Designing a minibinder against a Cro/C1-type helix-turn-helix protein

The target, a Cro/C1-type helix-turn-helix DNA-binding protein from Eubacteriales: MEKAMILEKLIKENGYSLKAFAQKCNIPYTTLYTILKNGVGRASVNTVMIICKELGITVEQLDEMAQGLPVKAYEPTYDDLQKLIARNGKSLSNEQKMKLIKLLSQLD

The starting binder, 82 residues long: DLSIMLQVFEIMYENMSKDELADALRVIIKILKREGYKGIGRAMLRLLRLLASGGEATEEEIEKAYQDVVKAFKEEIAKENN

A model of the two together, with the target as the first chain:
């Protein structure tokens, strides 16, 4: 599977339009569009790394997916969600965080 | 237990910023789809797309999508309680 197709699929699976994703990456929309339509082979390594970082993968994982190799599926757990809330829940009070973490601990 | 996850989702929706909620939904959708709750996962993806639209979604669209997720949870909970 071509790397550009994999990137576009992942972008959409994460809920982004292409314009919103380009904005999130702080790259020009036309740069992203060109990569997705013409392939990653002529794109700078730094730009591809930025895209992959925003998708939560490495360039190596993208290569593995493109080769059809079994990439260890990203299989988040409820513990991963607890960690996300504790670290990144800036709008939540400490009481709200503790309530959410307590609830999530009941789910395995 | 979907009842607990629904409580979690409701608290997050009421109290998180749109960006924080979007990050959490990306994790939850994967968990729910793995556990076989594809209908809830699809409803959450619709909400996620609105949250990640770069501000193009109206609050009315977001609220409708939120209520659709709650409905999907309640339907699955009702199946499990029979």
């Amino acid at each position: 599977m071509e790397k550009a197709m994999i990137l576009e699929k992942l972008i959409k699976e994460n809920g982004y339009s292409l314009k919103a994703f380009a904005q999130k990456c702080n790259i020009p929309y036309t740069t992203l569009y060109t990569i997705l339509k013409n392939g990653v082979g002529r794109a700078s390594v730094n730009t591809v790394m930025i895209i992959c970082k925003e998708l939560g993968i490495t360039v190596e994982q993208l290569d593995e997916m493109a080769q059809g190799l079994p990439v260890k599926a990203y299989e988040p757990t409820y513990d991963d969600l607890q960690k996300l809330i504790a670290r990144n829940g800036k709008s939540l009070s400490n009481e709200q965080k503790m309530k959410l973490i307590k609830l999530l601990s009941q789910l395995d | 237990d979907l009842s607990i996850m629904l409580q979690v989702f409701e608290i997050m929706y009421e109290n998180m910023s749109k960006d924080e909620l979007a990050d959490a939904l990306r994790v939850i959708i994967k968990i729910l789809k793995r556990e076989g709750y594809k209908g809830i996962g699809r409803a959450m993806l619709r909400l996620l797309r609105l949250l990640a639209s770069g501000g193009e979604a109206t609050e009315e669209e977001i609220e409708k999508a939120y209520q659709d997720v709650v409905k999907a949870f309640k339907e699955e909970i009702a199946k499990e309680n029979n």

The site has two parts. Binder helix 1 lies against a hydrophobic strip of target leucines 100, 103, 104 and 107, while helix 2 covers the neighboring surface around target Pro76, Tyr78 and Leu81 and reaches the loop at Ser91. The second part, around target Asn14, Gly15 and Tyr16, meets binder helices 2 and 3.

All structures and effects on binding here are computed, and none has been tested by experiment. Each step makes substitutions in the current lead, meaning the best binder so far, and is judged against it.

1. Q: What happens with V27M in helix 2 and L45F in helix 3? A: Predicted affinity increases, and both substitutions are carried forward. Val27 rests on target Pro76 and Leu81, and the longer, flexible methionine also reaches Asp80 and Leu84. Where Leu45 only grazes the target, Phe45 settles against its Glu13 and Gly15. Both plausibly fill spare room, though their contributions cannot be separated.

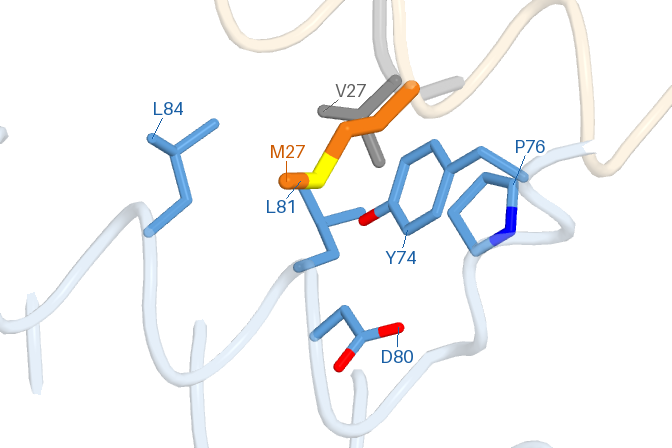
V27M beside target Pro76, Asp80, Leu81 and Leu84, with the old side chain gray, the new one orange and target residues blue. In every panel, a dashed line is a polar contact in that particular model; the description keeps to bonds found in a majority of the models.

2. Q: How does the current lead respond to S3P in helix 1 and R26N in helix 2? A: Predicted affinity decreases sharply. Arg26 lies against target Asn14 and Tyr16 and hydrogen-bonds to both, whereas Asn26 reaches only Asn14. Position 3 has no steady contact either way, but proline can disturb a helix. Either that or leaving Tyr16 without its hydrogen bond could outweigh a new salt bridge from binder Asp23 to target Lys24.

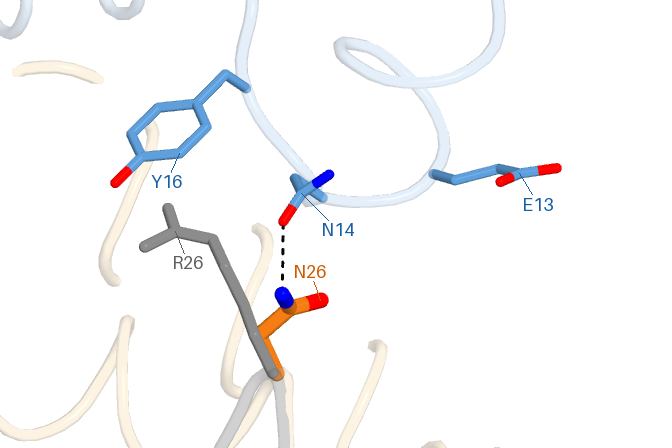
R26N beside target Glu13, Asn14 and Tyr16.

3. Q: What about N15D in helix 1 with A52G in helix 3? A: The pair decreases predicted affinity. Asp15 keeps the hydrogen bond to target Gln96, but Gly52 gives up alanine's packing against target Gly15 and Tyr16. The missing methyl group and glycine's flexibility are plausible causes, although the new charge at position 15 may also matter.

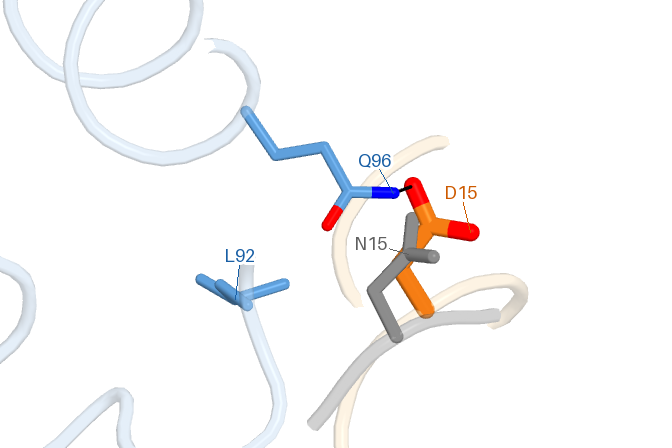
N15D beside target Leu92 and Gln96.

4. Q: Suppose helix 1 takes V8N and helix 3 takes A52I? A: Predicted affinity decreases. Both positions keep their neighbors, but Asn8 puts a polar amide among target Leu100, Leu103 and Leu104, whose side chains offer no hydrogen bonds. Binder Leu48 also loses its hold on target Asn14 and Gly15, perhaps crowded by the branched Ile52.

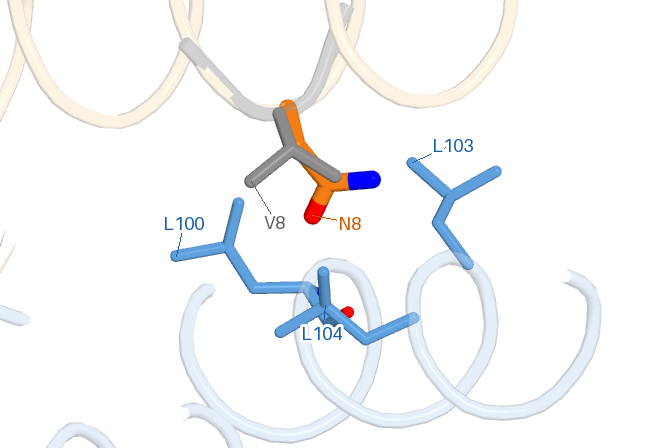
V8N among target Leu100, Leu103 and Leu104.

5. Q: What comes of shortening two side chains, with I4V in helix 1 and E20D in helix 2? A: Predicted affinity is essentially unchanged, so the current lead stays. Val4 keeps target Leu103 and Leu107 but loses Gln106. Asp20 trades glutamate's contacts along target Gly89 to Ser91 for hydrogen bonds to Asn88 and Ser91, and binder Ser17 now bonds to Ser91 too. Gains and losses seem to balance.

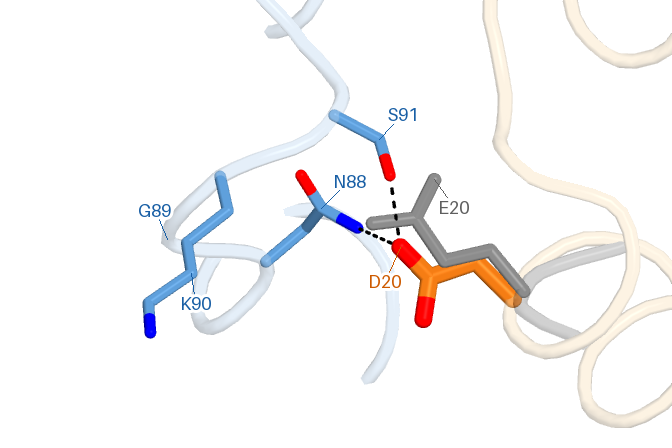
E20D beside target Asn88, Gly89, Lys90 and Ser91.

6. Q: How do F45L and L48G, both in helix 3, fare? A: There is a large decrease in predicted affinity. Phe45 and Leu48 together cover target Glu13, Asn14 and Gly15, whereas Leu45 merely brushes this turn and Gly48 makes no lasting contact. Since target Gly15 has no side chain, the binder probably has to supply the bulk here.

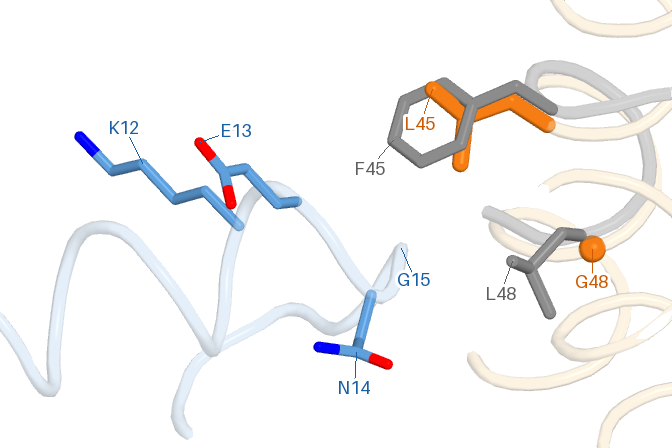
F45L and L48G beside target Lys12, Glu13, Asn14 and Gly15.

7. Q: What do L48Q and A52Y do on the same helix? A: They decrease predicted affinity. Polar Gln48 only skims target Asn14 and Gly15, and Tyr52 keeps Tyr16 but loses Gly15. Binder Arg26 also loses its bond to the target Asn14 backbone and its packing against Tyr16, suggesting that the new ring competes for its space.

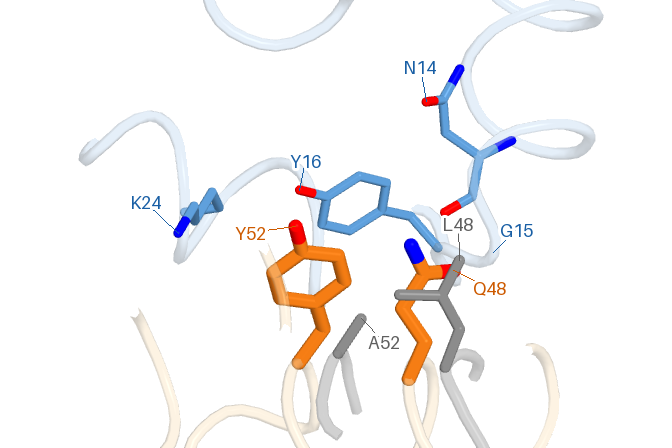
A52Y and L48Q beside target Asn14, Gly15, Tyr16 and Lys24.

8. Q: And E35I in helix 2, together with L48N? A: Predicted affinity decreases. Glu35 leans on target Tyr78 and hydrogen-bonds to it, while isoleucine cannot form that bond and hardly meets the ring. Asn48 gains a bond to the target Asn14 backbone but forfeits leucine's packing. Either loss could be responsible.

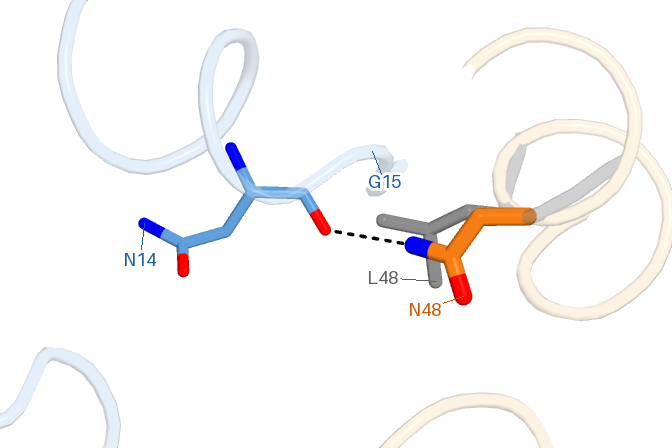
L48N beside target Asn14 and Gly15.

9. Q: What if helix 2 receives two aromatics, E20Y and R26W? A: Predicted affinity decreases greatly, and the binder can no longer be placed on the target with confidence. In the current lead, Glu20 hydrogen-bonds to target Lys90 and Ser91, and Arg26 to target Asn14 and Tyr16. Bulky rings may be unable to reproduce those bonds, but the new contacts are unknown.

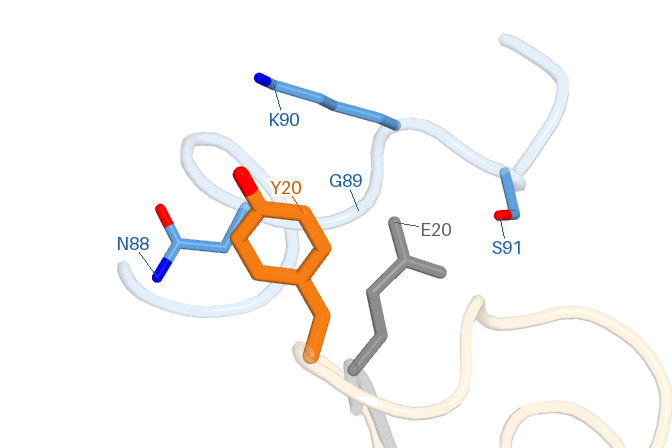
E20Y, laid onto the earlier design's pose, beside target Asn88, Gly89, Lys90 and Ser91.

10. Q: What happens when R26N is paired with A52R? A: Predicted affinity increases, making this the current lead. Asn26 hydrogen-bonds to target Asn14, while Arg52 takes over the old arginine's bonds to the Asn14 backbone and Tyr16. It also keeps alanine's packing and adds a backbone-to-backbone bond with target Ser17, and binder Asp23 forms a salt bridge with target Lys24. Comparison with step 2 suggests that arginine can serve this turn from either helix, though that step also carries a proline.

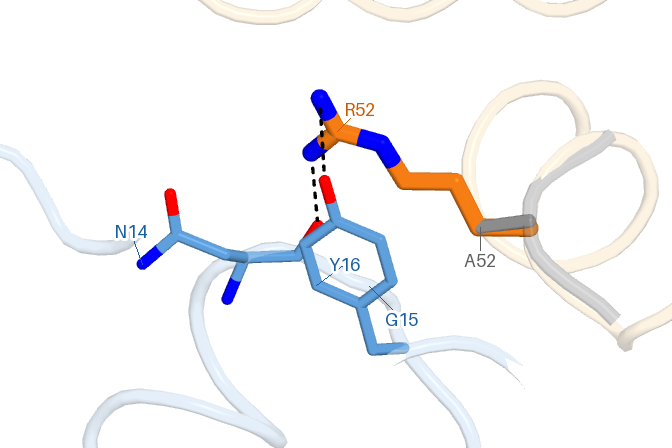
A52R beside target Asn14, Gly15 and Tyr16.

11. Q: Where do I11L in helix 1 and F45R in helix 3 take the design? A: Predicted affinity decreases steeply. Leu11 retains isoleucine's contacts with target Lys99 and Leu100. Arg45 bonds to the target Glu13 backbone but no longer covers Glu13 and Gly15, and the binder's links to target Lys24 and Ser17 disappear. Losing the ring is the likelier cause, in line with step 6.

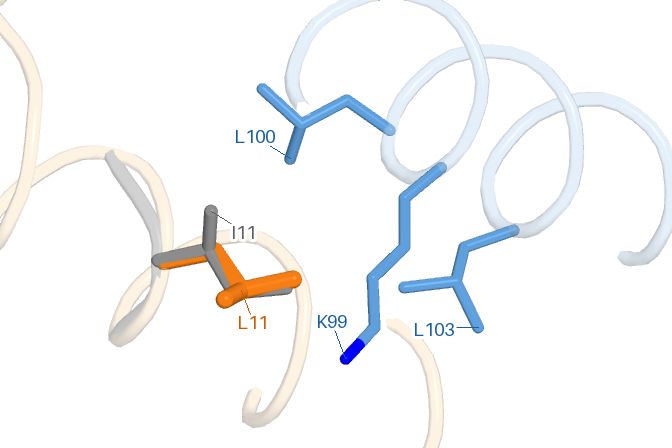
I11L beside target Lys99, Leu100 and Leu103.

12. Q: What is the effect of D1G at the binder's N-terminus with L48Y? A: The result is a large decrease in predicted affinity. Position 1 stays at the fringe, near target Leu107. Tyr48 loses leucine's fit against target Gly15, binder Asn26 and Arg52 both lose their bonds to target Asn14, and the Lys24 salt bridge breaks. The ring may be too big for this junction.

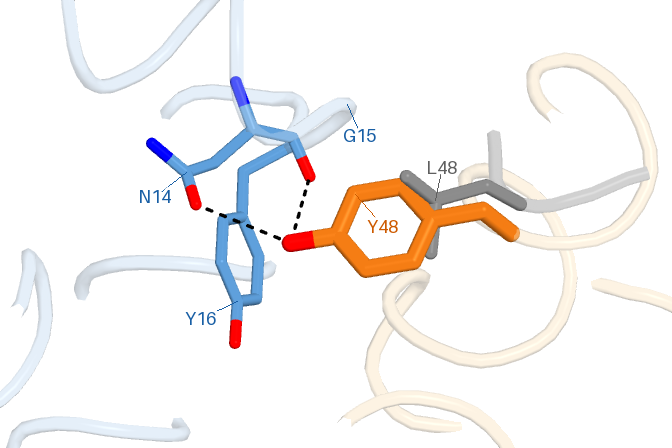
L48Y beside target Asn14, Gly15 and Tyr16.

13. Q: How does the loop after helix 3 take G54Y and E56W? A: Predicted affinity decreases markedly. Tyr54 gains contact with target Ala20, while Trp56 finds no steady partner. The binder shifts, Arg52 loses target Gly15 and Ser17, and the bridge to target Lys24 opens. Glycine may permit a loop shape that tyrosine does not.

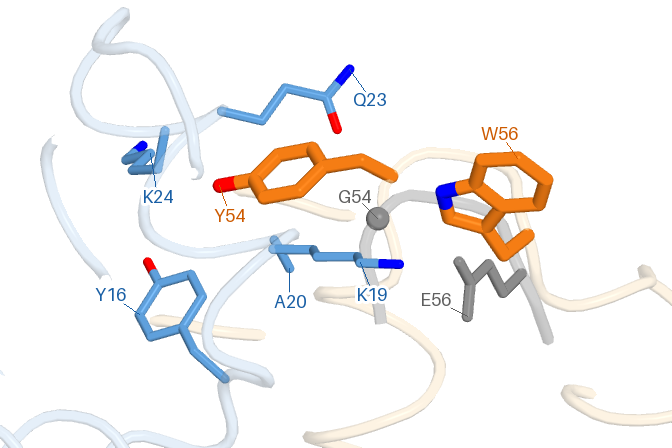
G54Y and E56W beside target Tyr16, Lys19, Ala20, Gln23 and Lys24.

14. Q: What follows from replacing two helix 3 arginines, with R49Q and R52T? A: Predicted affinity decreases by a wide margin. Gln49 scarcely reaches target Gly15, on which Arg49 rests. Thr52 touches target Tyr16 and bonds to the Gly15 backbone, but the hydrogen bonds to Asn14, Tyr16 and Ser17 are gone. The shorter side chains apparently cannot span this turn.

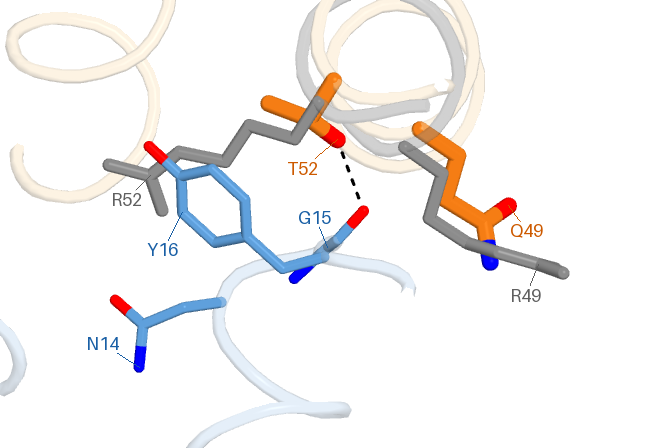
R52T and R49Q beside target Asn14, Gly15 and Tyr16.

15. Q: What about L48F, with S53V in the following loop? A: This step strongly decreases predicted affinity. Phe48 adds target Asn14 to its Gly15 contact, and position 53 remains marginal. However, binder Arg52 loses its backbone bond to target Ser17 and sits near the like-charged target Lys24. Disturbing that arginine may cost more than the extra packing returns.

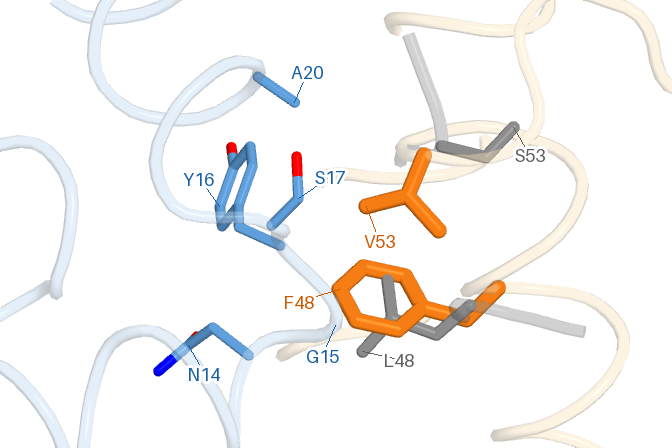
L48F and S53V beside target Asn14, Gly15, Tyr16, Ser17 and Ala20.

16. Q: How do Q7I in helix 1 and M27W in helix 2 compare with the current lead? A: Predicted affinity decreases sharply. Ile7 largely loses glutamine's contact with target Leu103. Trp27 gains target Tyr74 and keeps Pro76 and Asp80, but abandons Leu81 and Leu84. A rigid ring probably cannot follow methionine's path to those leucines.

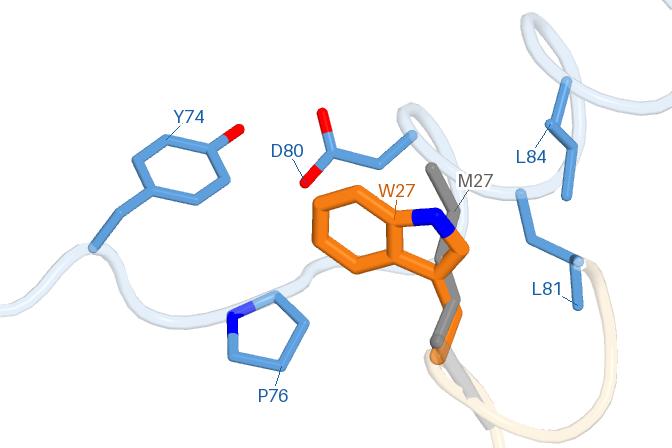
M27W beside target Tyr74, Pro76, Asp80, Leu81 and Leu84.

17. Q: What do two loop substitutions, M16G and G54Y, bring? A: They bring a large decrease in predicted affinity. Gly16 loses methionine's packing against target Leu92. Tyr54 meets target Tyr16, Ala20 and Gln23, yet the Lys24 bridge and binder Arg52's contacts with target Gly15 and Ser17 vanish. The same losses in step 13 point toward Tyr54, though neither step isolates it.

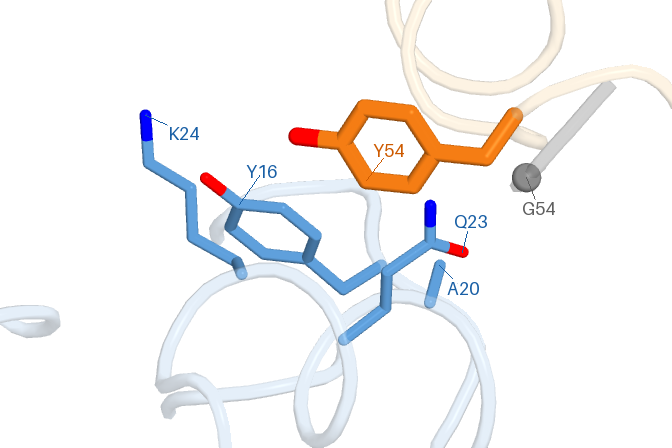
G54Y beside target Tyr16, Ala20, Gln23 and Lys24.

18. Q: Suppose I4K in helix 1 accompanies E20S in helix 2? A: Predicted affinity holds about level, and neither is kept. Lys4 preserves the contacts with target Leu103, Gln106 and Leu107, presumably through its hydrocarbon stem. Ser20 exchanges glutamate's loop contacts for a hydrogen bond to target Asn88, and a new salt bridge from binder Asp19 to target Lys24 may help compensate.

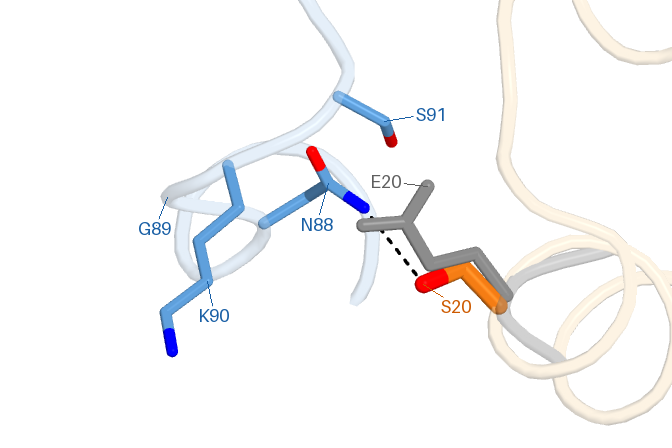
E20S beside target Asn88, Gly89, Lys90 and Ser91.

19. Q: What results from D1S at the N-terminus and A22G in helix 2? A: Predicted affinity increases, and both are kept. Position 1 still only brushes target Leu107, and position 22 has no steady contact before or after. Binder Asp19 gains a salt bridge to target Lys24, while binder Leu48 slips off target Gly15. That bridge also appears in step 18 without a net gain, so the contacts do not clearly explain this result.

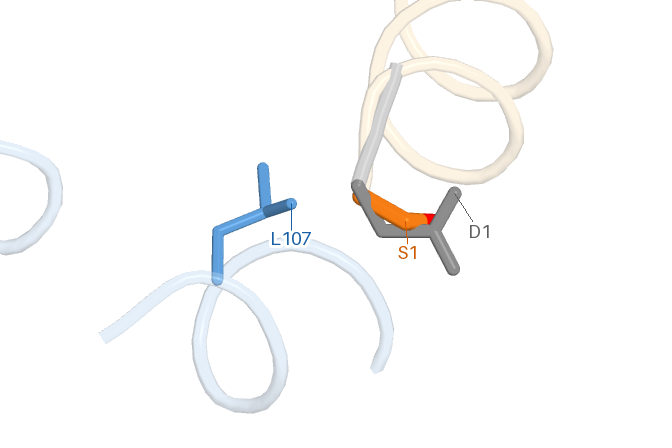
D1S beside target Leu107.

Step 19 gives the best design overall. It carries D1S, A22G, R26N, V27M, L45F and A52R, with a confidently modeled interface and a large increase in predicted affinity over the start.

Its sequence: SLSIMLQVFEIMYENMSKDELGDALNMIIKILKREGYKGIGRAMFRLLRLLRSGGEATEEEIEKAYQDVVKAFKEEIAKENN

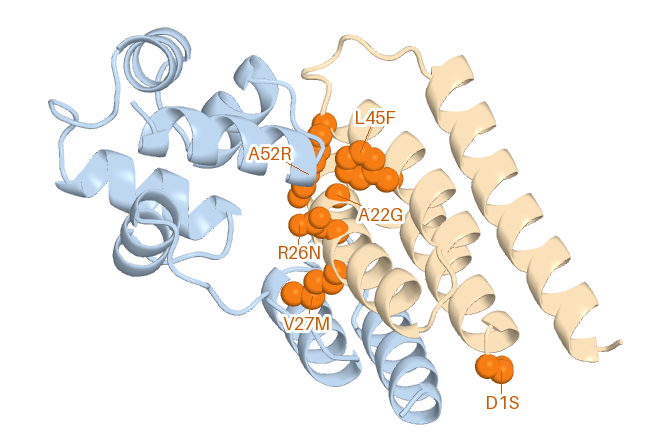
The final complex, with the target pale blue, the binder pale orange and side chains that differ from the start as orange spheres.

What, then, does this target want? On the leucine-rich surface, the predictions favor nonpolar binder residues: Val8 and Ile11 around target Leu100, Met16 on target Leu92, and a flexible Met27 reaching target Leu81 and Leu84. Binder Glu35 adds a hydrogen bond to target Tyr78. At the target's Glu13 to Ser17 turn, they favor binder Phe45 and Arg49 for packing, and an arginine that bonds to target Asn14 and Tyr16, best seen as binder Arg52 alongside Asn26. Binder Asp19 and Asp23 complement target Lys24, though such a bridge does not ensure a gain. Binder positions 4 and 20 appear more tolerant, accepting valine or lysine at the first and smaller polar residues at the second.

The predictions disfavor variants with a polar residue at binder position 8, tryptophan at 27, aromatics at 20 and 26 together, tyrosine at 54, or glycine in place of a packing side chain. Every replacement tried for Leu48 also accompanies a decrease in predicted affinity, even though it has no steady target contact in the final design. Because all substitutions come in pairs, these preferences for single positions remain inferences.